# Side-chain swaps in a minibinder against GSU1016

The target is the RCK C-terminal domain of GSU1016, an uncharacterized transporter from *Geobacter sulfurreducens*. Its site consists mostly of strands and loops, mixing nonpolar and charged side chains.

Target sequence: VSEEEITVDRSEYDYRRIFVSNPRVAGRQLGELNLFENYGATVTRVRRGDDDFLPHDDMVLELGDRVRVVTHRDHMAEVTAFFGD

Starting binder, 73 residues: DKNGIKTYIVLLDLAKNGKIVATILIMVHAKSVKDVERMLKKIFREYDIEVAAIFIKLKNDLYRGLKIIRKLN

Folding the sequences together gives this model.
């Protein structure tokens, strides 16, 4: 693309809401999970009960949290499995 | 690209009356994150829609990419 424009295309990147059901993930800080390094993935939102939070590295995940993750479609299944969903 | 145009992956949470009404994933072709934000602010100002949160990432895997997660005011 040689000029400024906005397009809609989910053929490569997508997002998914994933429950934190893996007890080995619960209790850890987002920043220690190495999601970008391992999966090219970024958490963009954390939902806990009825509350939504913007993520930050110091945030500690709990069982039952729902994370919204953006990553390449080739890695989405892997990151889903990481959280235990 | 030849003109410095890059592809950014952008996720937006859109709000109206203080409530999230949509989440969209788009590609924005622009020279910089600053230009991405300019382009998006222009569009949503016209429709009286608040951008409650924005995530921006450079598409290409050769770079780790810039990750920005914040509210736009």
């Amino acid at each position: 693309v040689s000029e400024e424009e906005i397009t809609v295309d989910r053929s490569e990147y997508d997002y998914r809401r994933i429950f934190v059901s893996n007890p080995r993930v619960a209790g850890r800080q987002l920043g220690e999970l190495n999601l970008f390094e391992n999966y090219g993935a970024t958490v963009t939102r954390v939902r806990r009960g009825d509350d939504d939070f913007l993520p930050h590295d110091d945030m500690v995940l709990e069982l039952g949290d729902r994370v919204r993750v953006v990553t390449h479609r080739d890695h989405m299944a892997e990151v889903t499995a990481f959280f235990g969903d | 690209d030849k003109n410095g145009i890059k592809t950014y992956i952008v996720l937006l949470d859109l709000a109206k009356n203080g409530k999230i009404v949509a989440t969209i994933l788009i590609m924005v072709h622009a020279k910089s994150v600053k230009d991405v934000e300019r382009m998006l602010k222009k569009i949503f100002r016209e429709y009286d829609i608040e951008v409650a949160a924005i995530f921006i990432k450079l598409k290409n895997d050769l770079y780790r990419g810039l990750k920005i997660i914040r509210k736009l005011n």

None of these binders has been made or tested; all structures and binding effects are predictions. Each mutant carries swaps in the binder and is compared with the parent sequence, the best design so far.

## The sheet face and the target's N-terminal stretch

Q: What do Tyr63 to Ile and Arg70 to Gln do to binding?

A: Predicted binding is about unchanged, and the parent sequence stays. Neither original residue holds a steady contact. Ile63 only grazes target Tyr13, and Gln70 finds no lasting partner.

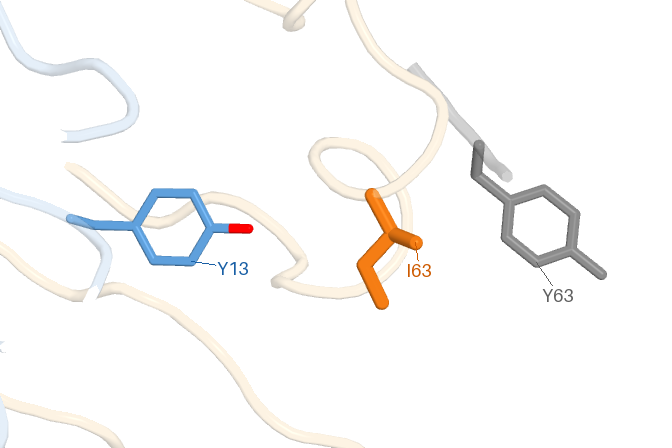
Tyr63 to Ile near target Tyr13, with the old binder overlaid on the new pose (old side chain gray, new orange, target residues blue). Throughout, dashed lines are the polar contacts of just the one model drawn; a bond that most other predictions lack is treated as absent in the text.

Q: If Thr23 to Ile and Met39 to His were the only differences, would binding stay the same?

A: No, it is predicted to decrease, so both are dropped. Position 23 still rests on target Tyr15. Helix residue Met39 lies against target Glu4, Glu5 and Ile6; histidine hydrogen-bonds to the Glu4 backbone but loses Glu5, and the binder shifts. Flexible methionine may fit better, though neither swap is isolated.

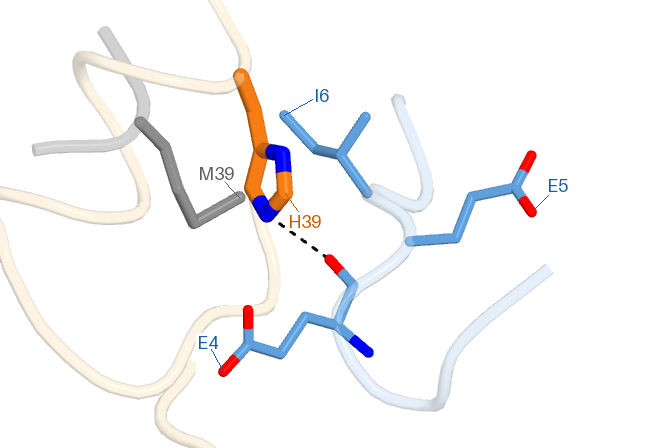
Met39 to His, with target Glu4, Glu5 and Ile6.

Q: Is binding impaired by Asn3 to His, Ile20 to Tyr and Phe55 to Ser?

A: Yes, severely in the prediction, and the mutant is discarded. Originally, Asn3 hydrogen-bonds to the backbone of target Ser2, Ile20 brushes target Arg45, and Phe55 covers target Thr42, Thr44 and Val70. Losing that aromatic cover is a plausible cause, but the mutant cannot be placed reliably.

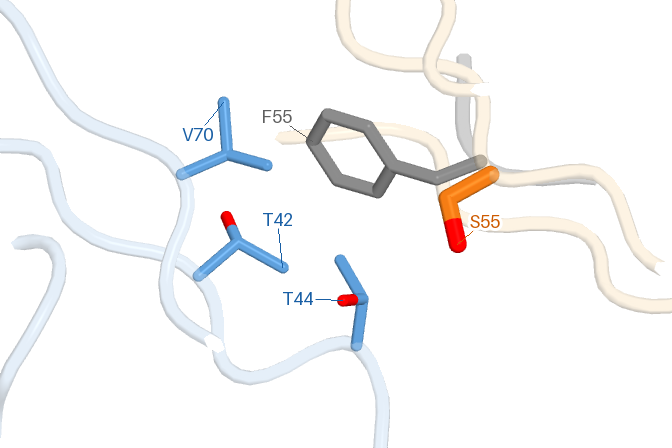
Phe55 to Ser, with target Thr42, Thr44 and Val70.

Q: What follows from Ile26 to Pro, Leu40 to Val and Ile43 to Pro?

A: Predicted binding strengthens, and all three enter the parent sequence. Loop residue 26 now reaches target Val8 as well as Ile6, while positions 40 and 43 make little or no contact. Binder Thr23 gains hydrogen bonds to target Tyr15 and Arg17. The prolines may stiffen their loops favorably, but the credit cannot be divided.

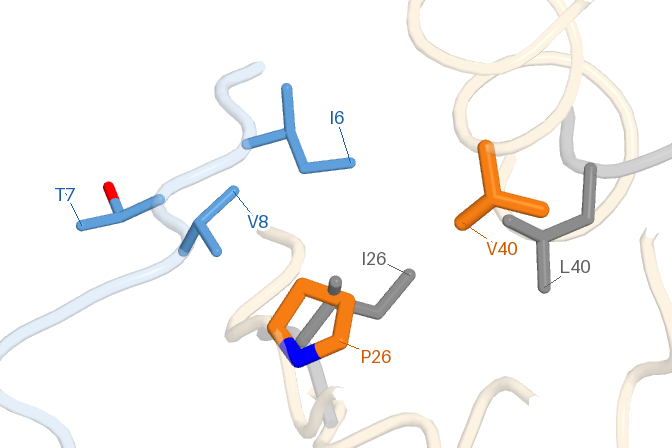
Ile26 to Pro and Leu40 to Val, with target Ile6, Thr7 and Val8.

Q: With only His29 to Glu, Arg38 to Lys and Phe44 to Met, would binding stay the same?

A: No, predicted binding falls sharply, and none is kept. In the parent sequence, His29 pairs backbones with target Glu5, Arg38 forms a salt bridge with target Glu4, and Phe44 skims target Val8. This acidic stretch might repel Glu29, but there is no trustworthy mutant complex to inspect.

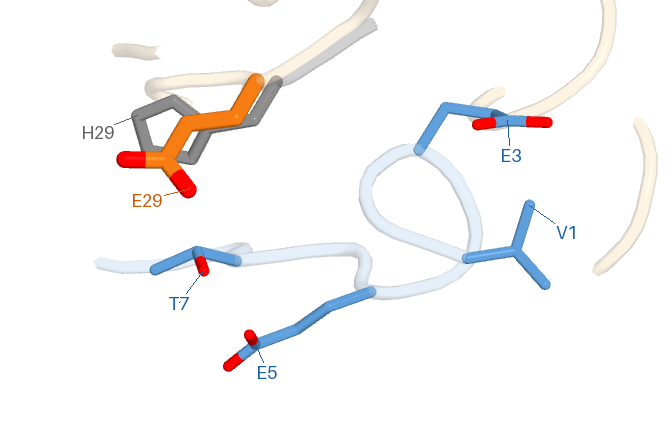
His29 to Glu, with target Val1, Glu3, Glu5 and Thr7.

Q: Is binding impaired by His29 to Asn?

A: No, it is predicted to be preserved; the parent sequence keeps histidine. Asparagine loses target Val1 but retains the backbone pairing with target Glu5 and adds a hydrogen bond to it. The ring appears dispensable.

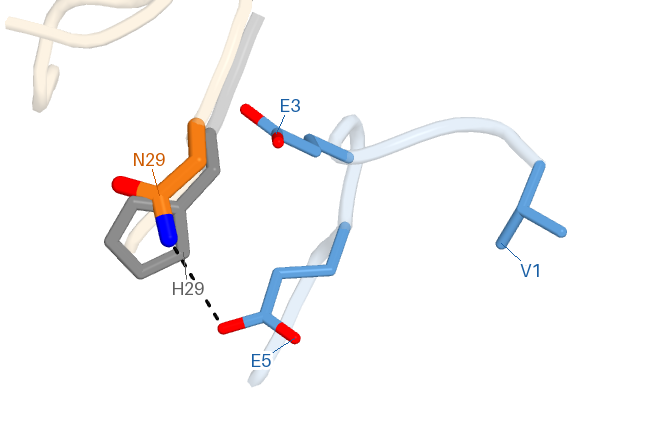
His29 to Asn, with target Val1, Glu3 and Glu5.

## The binder's fifth strand, central loop and helix

Q: What do Tyr63 to Ile and Arg70 to Gln do in the present parent sequence?

A: Modelled binding becomes stronger, and both are adopted. Position 63 trades a backbone hydrogen bond to target His75 for packing against target Tyr13, and position 70, previously unengaged, meets target Leu54. This pair was neutral earlier, so its value apparently depends on the swaps adopted since.

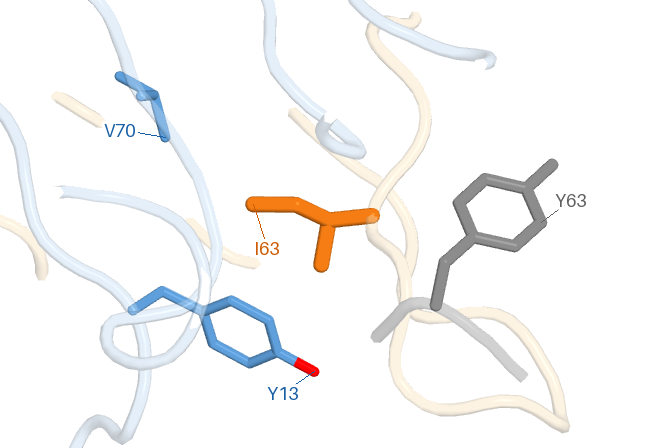
Tyr63 to Ile, with target Tyr13 and Val70 and the old binder overlaid on the new pose.

Q: If only Pro26 to Ile and Met39 to Ser were made, would binding hold steady?

A: No, a large decrease is predicted, and both are rejected. Position 26 moves from target Val8 to Ile6, and little Ser39 cannot reproduce methionine's packing on target Glu4, Glu5 and Ile6. The binder shifts, and its Asp13 loses a salt bridge to target Arg45. Either swap could be responsible.

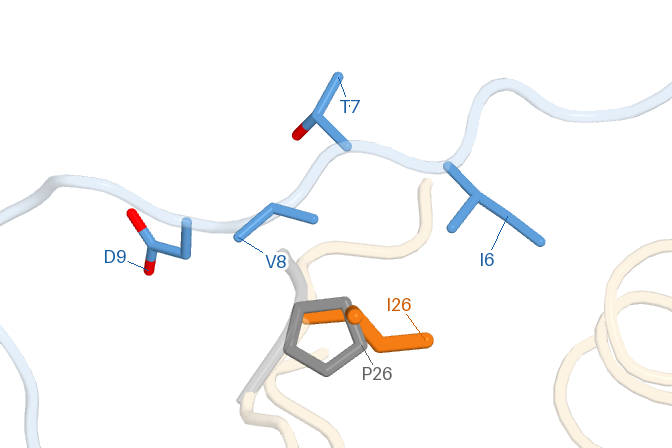
Pro26 to Ile, with target Ile6, Thr7, Val8 and Asp9.

Q: Do Met27 to Glu and Ile63 to Tyr impair binding?

A: Yes, predicted binding weakens, so the parent sequence stands. Position 27 keeps its backbone pairing with target Thr7. Tyr63 leaves target Tyr13 for Phe36, Tyr39, Gly40 and His75. That broader contact may not repay losing Tyr13, or Glu27 may suit the acidic stretch poorly.

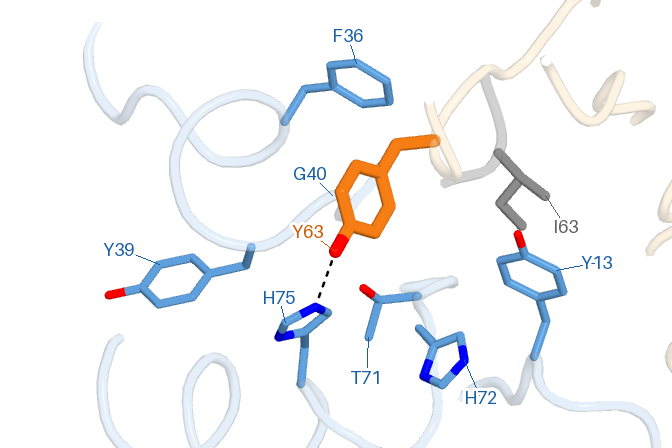
Ile63 to Tyr, with target residues including Tyr13, Phe36, Tyr39 and His75.

## The target's arginines and aromatic residues

Q: What consequence does Val51 to Gln have?

A: Computed binding becomes stronger, and Gln51 joins the parent sequence. Valine, on the fourth strand, has no stable partner. The longer, polar glutamine hydrogen-bonds to target Arg68 and the backbone of target Thr44, which probably explains the gain.

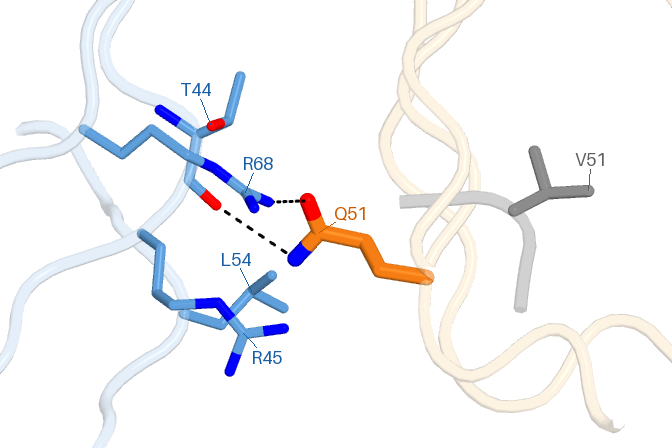
Val51 to Gln, with target Thr44, Arg45, Leu54 and Arg68.

Q: Would binding stay the same with just Gln51 to Glu and Arg64 to His?

A: Yes, roughly, in the prediction; neither is retained. Glu51 exchanges glutamine's hydrogen bonds for salt bridges to target Arg45 and Arg68, perhaps an even trade. Histidine, like arginine, lies against target Phe36.

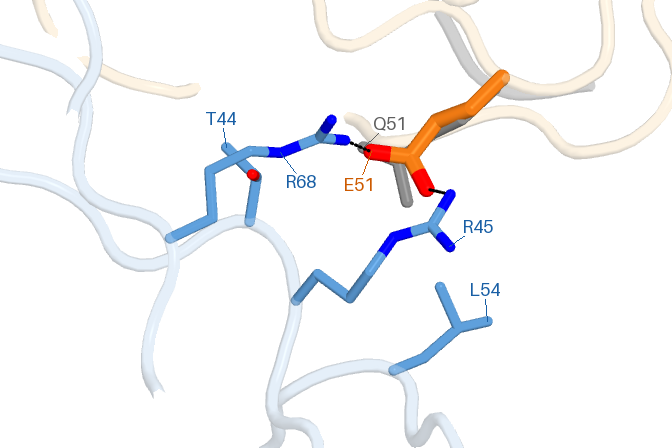
Gln51 to Glu, with target Thr44, Arg45, Leu54 and Arg68.

Q: Is binding impaired by Thr23 to Asn and Arg64 to Met?

A: No, predicted binding is about level, and the parent sequence remains. The positions keep their respective contacts with target Tyr15 and Phe36. Asn23 adds a hydrogen bond to target Arg17, possibly offset by losses such as the bond from binder Gln51 to target Thr44.

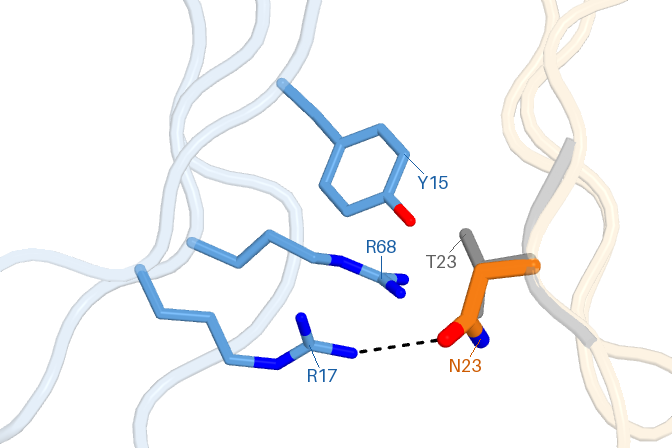
Thr23 to Asn, with target Tyr15, Arg17 and Arg68.

Q: What effect does Asp61 to Gly have on binding?

A: Essentially none is predicted, and Asp61 stays. Glycine removes a negative charge near target Glu12 and keeps the backbone hydrogen bond to target Tyr13. The repulsion may be mild, or added flexibility may cancel the relief.

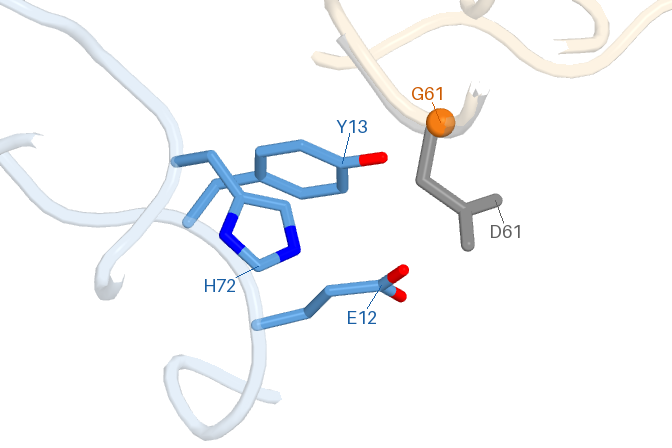
Asp61 to Gly, with target Glu12, Tyr13 and His72.

Q: If Asp13 to Glu, Gln51 to His and Ile63 to Leu were the only differences, would binding be unchanged?

A: No, it is expected to decrease, and the swaps are dropped. Glu13 still bridges target Arg45 and Arg68, and Leu63 still meets target Tyr13. His51 bonds to target Arg68 but not Thr44, and binder Arg64 leaves target Phe36. Neutral mutants also lose the Thr44 bond, so the cause is unclear.

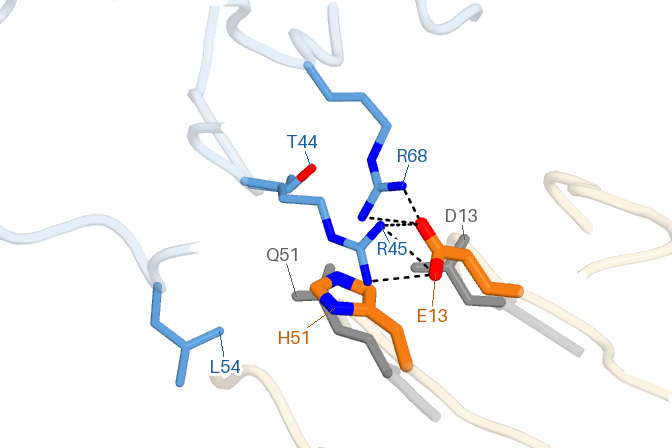
Gln51 to His and Asp13 to Glu, with target Thr44, Arg45, Leu54 and Arg68.

Q: Do Ile9 to Tyr and Arg38 to Asn impair binding?

A: No, modelled binding is preserved, though neither is adopted. Tyrosine takes over isoleucine's contact with target Tyr13. Asn38 gives up the salt bridge to target Glu4, suggesting that it is dispensable or that new packing elsewhere compensates.

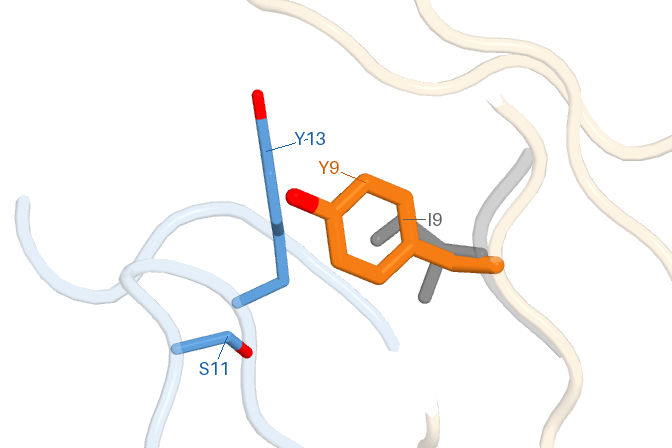
Ile9 to Tyr, with target Ser11 and Tyr13.

Q: What does Arg64 to Thr do to binding?

A: Predicted binding is about the same, and Arg64 stays. Threonine touches target Phe36 as arginine, histidine and methionine do, so this contact seems tolerant of size and charge.

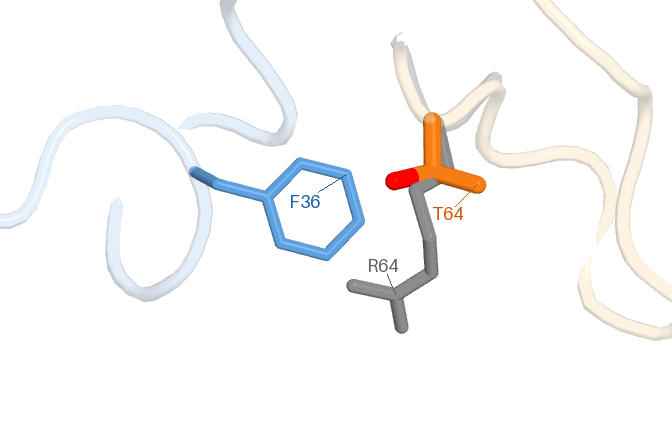
Arg64 to Thr, with target Phe36.

## The whole interface

The best design is the Val51 to Gln mutant, which also carries Pro26, Val40, Pro43, Ile63 and Gln70. It is predicted to bind far better than the start, with a confidently modelled interface.

Final sequence: DKNGIKTYIVLLDLAKNGKIVATILPMVHAKSVKDVERMVKKPFREYDIEQAAIFIKLKNDLIRGLKIIQKLN

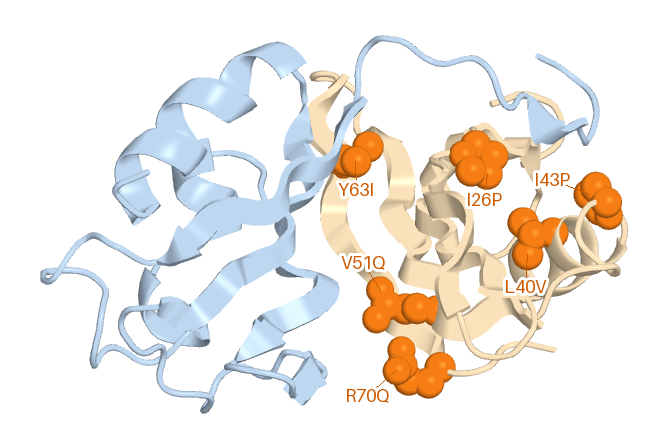
The final complex, with the target pale blue, the binder pale orange and side chains that differ from the start as orange spheres.

The predictions favor a binder whose positions 27 and 29 pair backbones with target Thr7 and Glu5, backed by a long, nonpolar Met39 and accompanied by Pro26, Val40 and Pro43 as a set. They favor nonpolar cover on the target's sheet: binder Ile9 and Ile63 on Tyr13, Leu11 and Leu25 on Tyr15, and Phe55 on Thr42 and Val70. Ile63 helps together with Gln70, once that set is present. Target Arg45 and Arg68 suit acidic or hydrogen-bonding partners, here Asp13 and Gln51, while binder position 64 is permissive.

The predictions argue against serine at 55, serine or histidine at 39, and glutamate at 27 or 29, although each warning comes from a mutant with more than one swap.